Interviewer: How does a small protein grip a surface crowded with arginines, whose charged tips sit on long, partly greasy stems? That is the problem at this site on an Rrf2 family transcriptional regulator.

The target sequence is: MSANSRLTIAAHALAWIGLYQRQGHEVATSEQIAASANTNPVVIRRLLGELRRSGLVESRRGVGAGWSLARELGSMTLLDVYEAVEPGPLFAMHRTTPDQGCVVGHGIQPAMRDVYEGIEETVRHELARVTLEDVLRNVLATPR

The starting 63-residue minibinder is: SEDEELSEDELLAIAAYGAELAAKGQPKSDEELKAEYRAMSNKEQEYWFFQGLELEEEMRKAA

The two are predicted to dock like this:
């Protein structure tokens, strides 16, 4: 299983913006968030664009330009973030079509699709149980 | 990398930048605009990124 950090970095960005706003700031820049995540601001900006399209953040231009949450952290789940950044399927099928003249080659992809769909549903269910408020709470509880 | 594919939002940012240059009588090719955007500071890229998002929003409202 290949690791994808997009969900984690997106959750980091949302929690960071939320905390920053609770400290009295209206907006955050991609550069500020990138410094916290120790990553390229271009990567952060691209993720924030995706989160904006899904209604999780808003953008403001002009004087005081930056990013803000579109809704409270307690109303966002890790599933909302997962769907916004589209990490792709957890498991892939064959790159080429199996031999359709073979009973196993013919039936294997439909059989495995049913298995993978069940796993994906379970993953989505678990992600839906965790809010970004829960994530931030756990962050703040972590020893320094 | 320098060859990293530009996102849809970045292409909108570049379009907004190009439109401003054209309005000032200084139009540039798509290749030149992309190269200039990649060379911008993070602050400048963020500015045009927001301008591109605003352009998209205005186009959506006009439809």

Designer: The binder meets the site with its first and third helices and an N-terminal loop. All structures and binding effects here are model predictions, not experimental findings.

Interviewer: What does S7Q do?

Designer: Predicted binding is reduced. The binder's loop residue S7 rests against target R46, and with glutamine there is no reliable pose. The larger side chain may fit poorly.

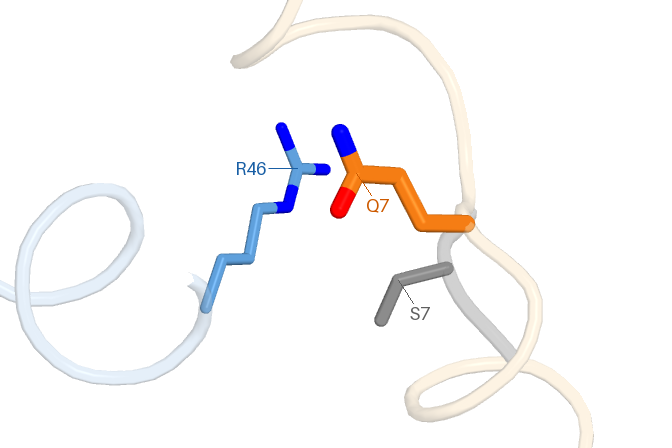
S7Q beside target R46, with the old side chain gray, the new one orange and target residues blue. Each close-up shows one of several predicted models, with close polar atoms joined by dashes; a bond that most other predictions lack is treated as absent in the text.

Interviewer: And D9F?

Designer: It is predicted to be strongly advantageous and becomes the working design. In the first helix, D9 forms a salt bridge with target R53, whereas F9 lies across R46, G49, E50 and R53. Broader coverage plausibly outweighs the lost charge pair.

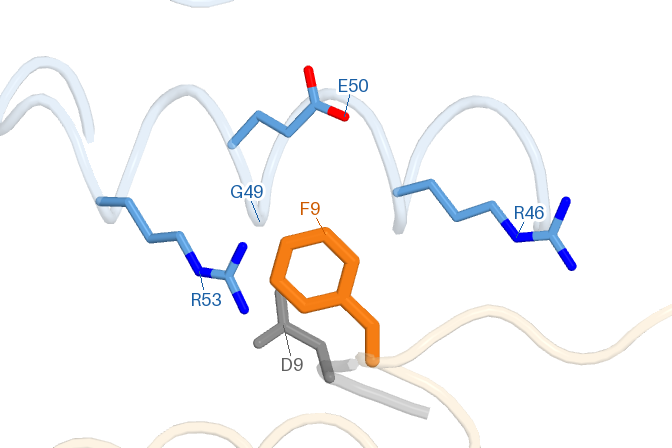
D9F with target R46, G49, E50 and R53.

Interviewer: What about L53Q?

Designer: Predicted binding is greatly reduced. In the third helix, binder L53 sits against target R52 and W67, while glutamine only grazes R52. A polar amide seems a poor partner for this patch.

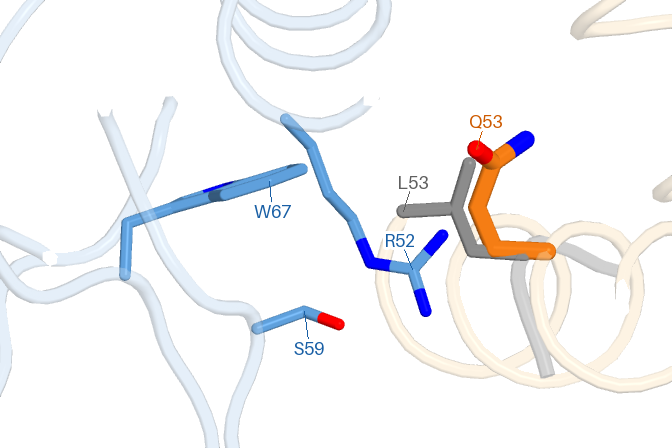
L53Q with target R52, S59 and W67.

Interviewer: How does E46D fare?

Designer: It scores below the working design. Binder E46, in the third helix, hydrogen-bonds to target S30 and its backbone, and leans on S30 and R45. The shorter aspartate trades these contacts for a salt bridge with R45, apparently a poor exchange here.

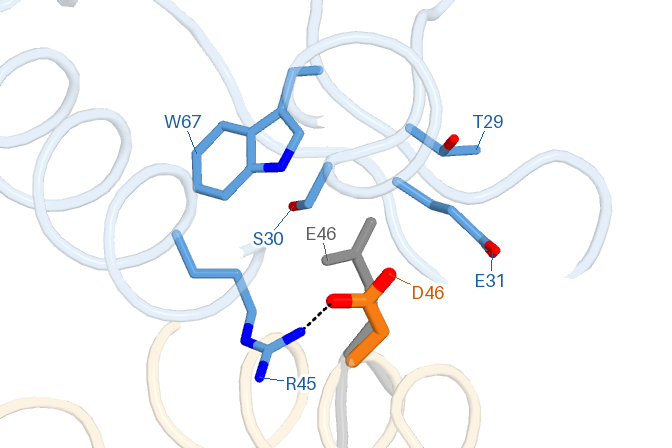
E46D near target S30, R45 and W67.

Interviewer: And D30P/E46D?

Designer: Predicted binding is reduced. Binder position 30, in the second helix, makes no lasting target contact with either residue. D46 pairs with R45 and hydrogen-bonds to target S30, but misses the backbone bond.

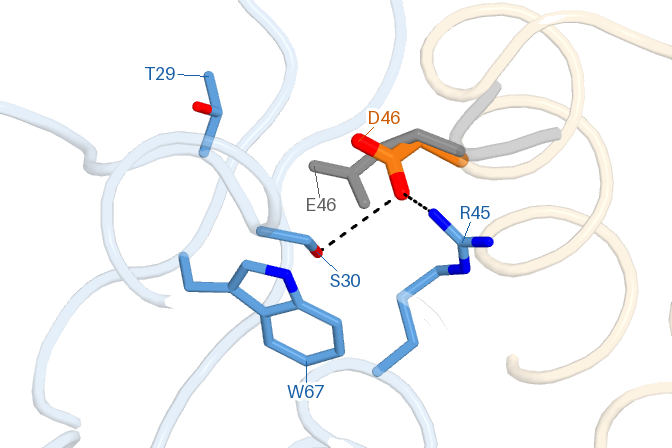
E46D with target T29, S30, R45 and W67.

Interviewer: What happens with F50E?

Designer: It is predicted to be severely damaging. Binder F50, in the third helix, covers target S59, R61, A65, G66 and W67. Glutamate yields no dependable pose, probably because this patch favors nonpolar cover despite its arginine.

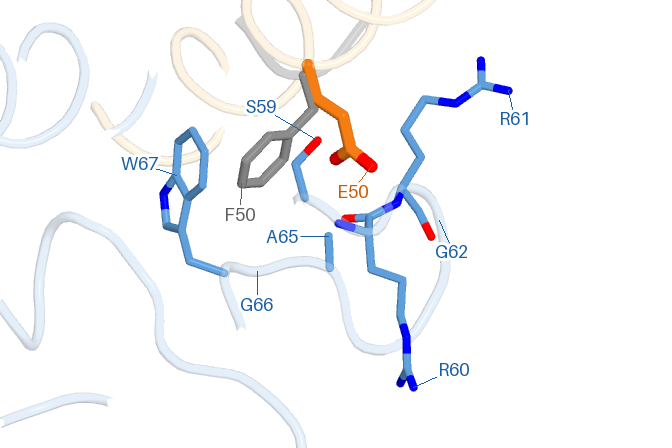
F50E overlaid on the earlier pose, near target S59, R61, A65, G66 and W67.

Interviewer: What about A15E/E46D?

Designer: This variant scores below the working design. Neither residue at position 15, in the first helix, steadily touches the target. D46 again exchanges the bonds to S30 for a salt bridge with R45.

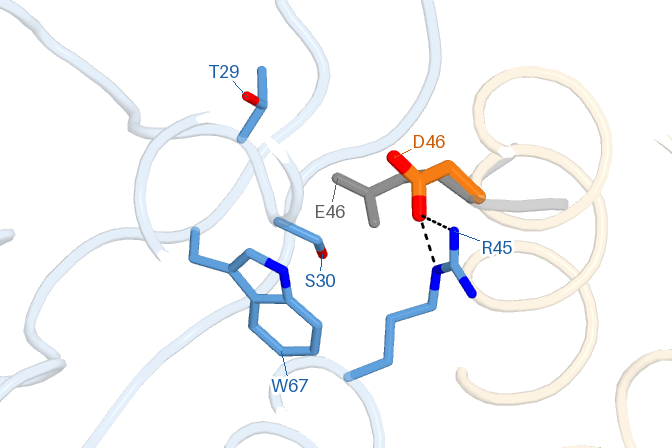
E46D beside target S30 and R45.

Interviewer: And E10D?

Designer: Predicted binding is sharply reduced. From the first helix, binder E10 both lies along target R46 and pairs with its charge. Aspartate keeps the charge but leaves the pose uncertain, suggesting that reach matters.

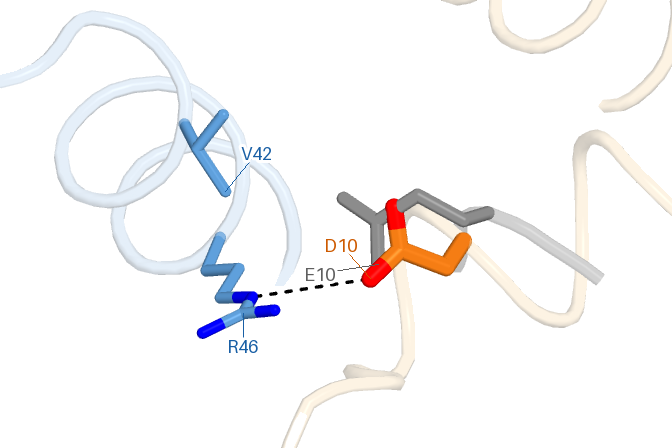
E10D with target V42 and R46.

Interviewer: How does E46A fare?

Designer: It scores far below the working design, with no reliable pose. Alanine cannot supply the side-chain hydrogen bonds to target S30 or pair with R45, so this position likely needs a polar anchor.

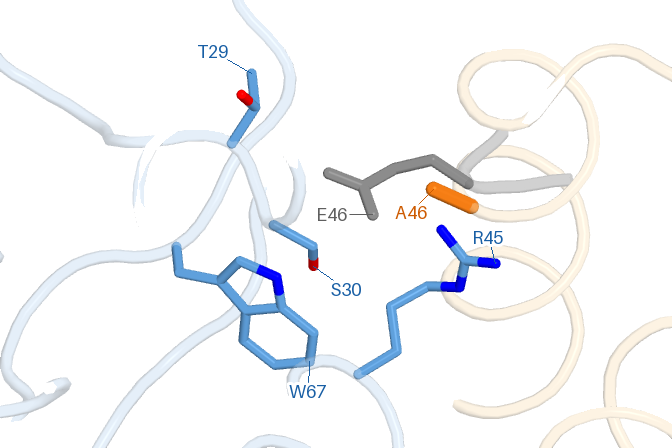
E46A overlaid on the earlier pose, near target S30 and R45.

Interviewer: What does E54R do?

Designer: The replacement is predicted to be highly damaging. Binder E54, in the third helix, rests against target R61. Arginine gives no settled pose, plausibly because it brings positive charge near R61 and R52.

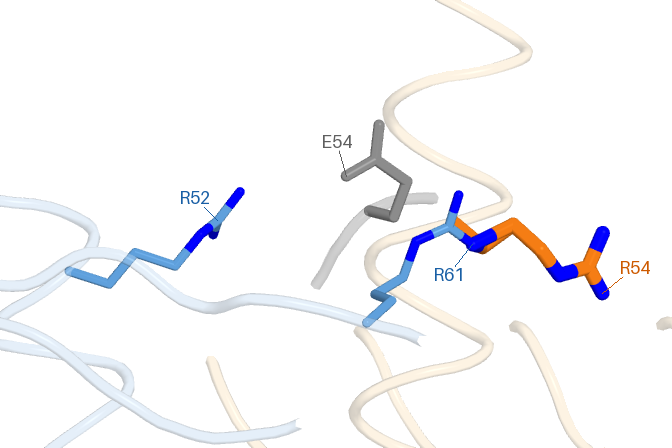
E54R with target R52 and R61.

Interviewer: And F49Y/L53I?

Designer: Predicted binding is greatly reduced. Binder F49, in the third helix, lies against target R45 and W67, and L53 also touches W67. An added hydroxyl and a shifted branch leave no trustworthy pose, though either could be responsible.

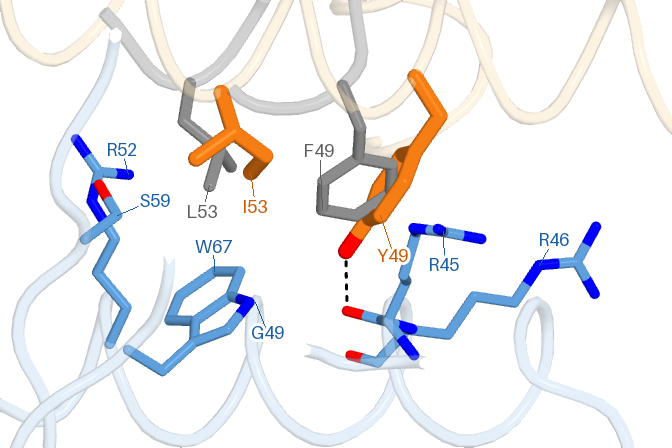
F49Y/L53I near target R45, R52 and W67.

Interviewer: What about F49K/E56N?

Designer: It scores far below the working design and lacks a reliable pose. Lysine replaces the ring beside target R45 with a like charge, while asparagine removes the third-helix acid paired with target R53. Their effects cannot be separated.

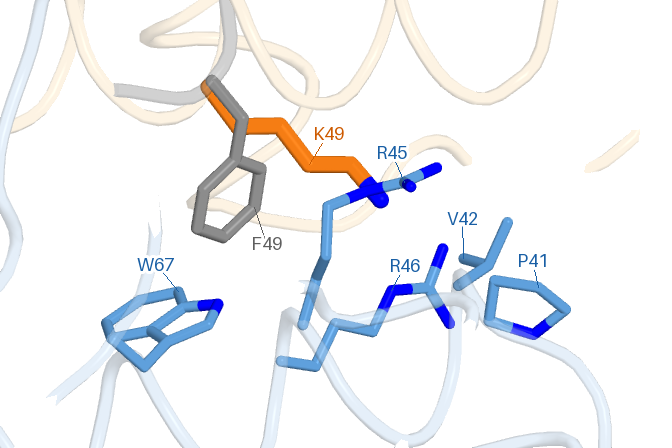
F49K overlaid on the earlier pose, near target R45, R46 and W67.

Interviewer: And E46D/F50I?

Designer: Predicted binding is greatly improved, and this becomes the working design, retaining F9. I50 keeps the phenylalanine's contacts and adds target R60. D46 now makes both hydrogen bonds to S30 as well as the salt bridge with R45. Elsewhere, binder N42 gains a backbone hydrogen bond with R45, Y47 meets G62, and E54 pairs with R52.

Since E46D alone is predicted to be damaging, the smaller isoleucine may let the helix settle where aspartate fits. F50I is not tested alone, so the gain belongs to the pair.

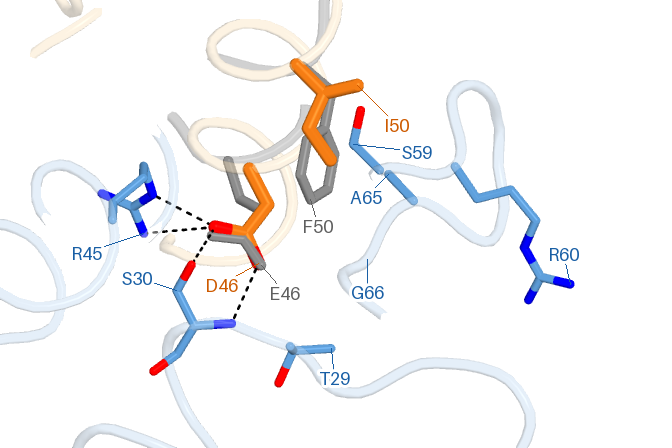
E46D/F50I near target S30, R45, S59, R60, A65 and G66.

Interviewer: What happens with S7E/I50Q?

Designer: The pair is predicted to be severely damaging. Binder S7 now hydrogen-bonds to target R46, and I50 covers the patch around G66. Replacing both leaves no dependable pose, consistent with S7Q and F50E, though neither replacement is isolated.

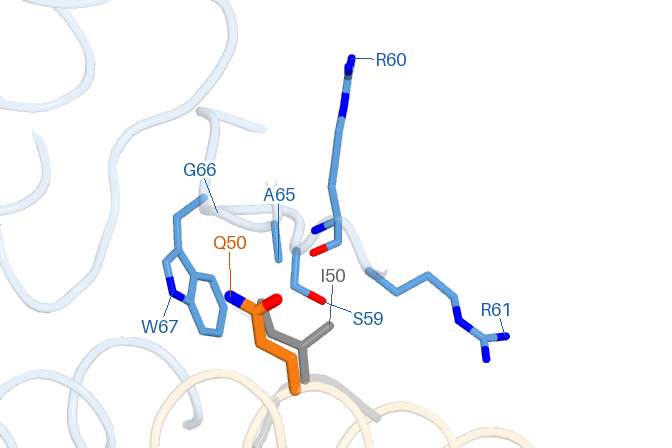
I50Q near target S59, R61, G66 and W67.

Interviewer: How about Q51D/L53D?

Designer: Predicted binding is sharply reduced. Binder Q51, in the third helix, only brushes the target, whereas D51 pairs with R61. D53 pairs with target R52 and R53 but gives up leucine's contacts with G49 and W67, and E54 loses its bridge to R52. The new salt bridges apparently cannot compensate.

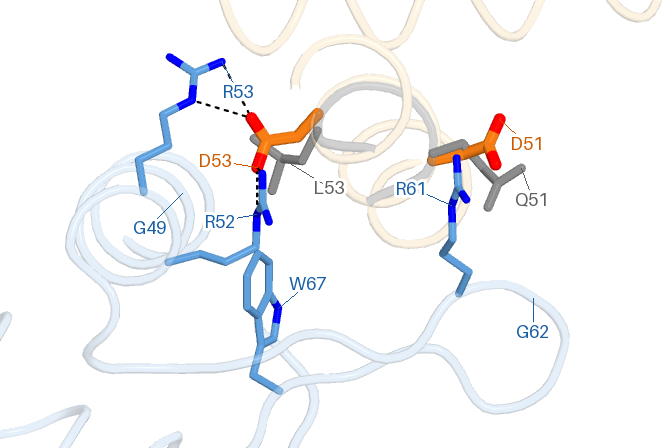
Q51D/L53D near target R52, R53, R61 and W67.

Interviewer: And F9E?

Designer: Predicted binding is essentially unchanged, and the working design keeps F9. Glutamate exchanges the ring's broad contact for a salt bridge with target R53. Binder E54 gains bonds to S59 and R61, while S7 and E56 lose theirs to R46 and R53. These shifts may balance, so a ring is not essential in this setting.

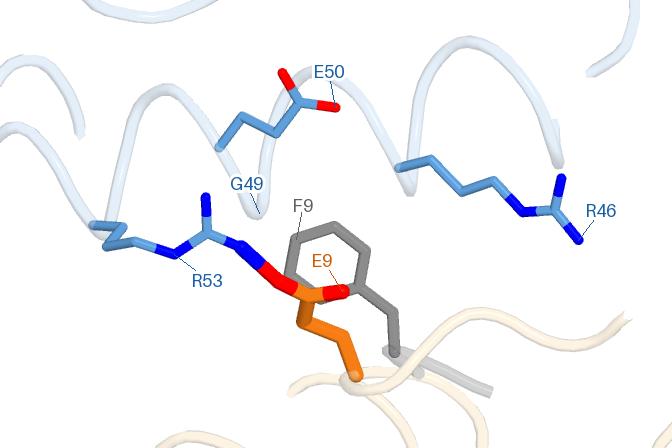
F9E with target R46, G49, E50 and R53.

Interviewer: What does E8F/F49Q do?

Designer: It scores far below the working design. In the first helix, F8 touches target R53 but forfeits E8's salt bridge. Q49 still contacts R45 and W67 and hydrogen-bonds to the R45 backbone, while binder D46 and E56 lose their salt bridges. Lost charge pairs and the missing ring could both contribute.

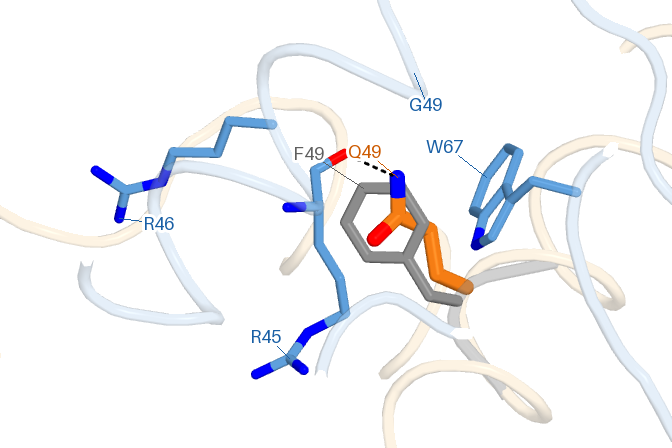
F49Q with target R45, R46, G49 and W67.

Interviewer: And F9K/L53A?

Designer: Predicted binding is greatly reduced. K9 touches only target G49, and A53 only R52, losing W67. The binder's own R60 also comes close to the like-charged target R53. Thinner packing and repulsion are plausible causes, with neither replacement isolated.

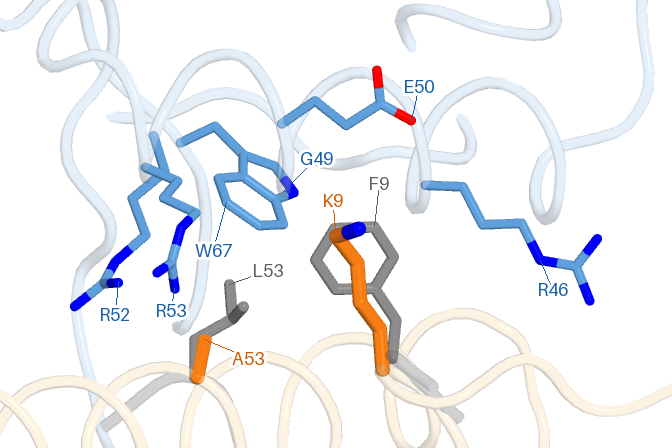
F9K/L53A near target R46, G49, R52, R53 and W67.

Interviewer: Which design comes out best overall?

Designer: The one carrying D9F/E46D/F50I. Its predicted binding is greatly improved over the start, with a confidently modelled interface.

Its sequence is: SEDEELSEFELLAIAAYGAELAAKGQPKSDEELKAEYRAMSNKEQDYWFIQGLELEEEMRKAA

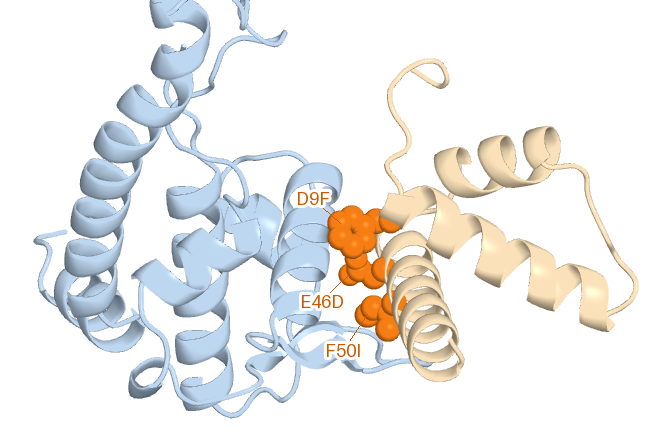
The final complex, with the target pale blue, the binder pale orange and side chains that differ from the start as orange spheres.

Interviewer: What does this target want from a binder?

Designer: The predictions favor a nonpolar core bordered by well-placed acids. Binder F49, I50 and L53 cover target W67, the neighboring strand and loop residues, and the arginine stems. Position 46 needs an acid that reaches S30, with aspartate favored when accompanied by I50. E10 needs its full length to meet R46, and the small S7 suits the loop beside it. Binder E8 and E56 pair with target R53, and E54 and E57 with R52. Position 9 accepts phenylalanine or, in the final setting, glutamate.

The predictions argue against polar replacements in the core, positive charge facing the arginines, and adding salt bridges at the expense of nonpolar packing.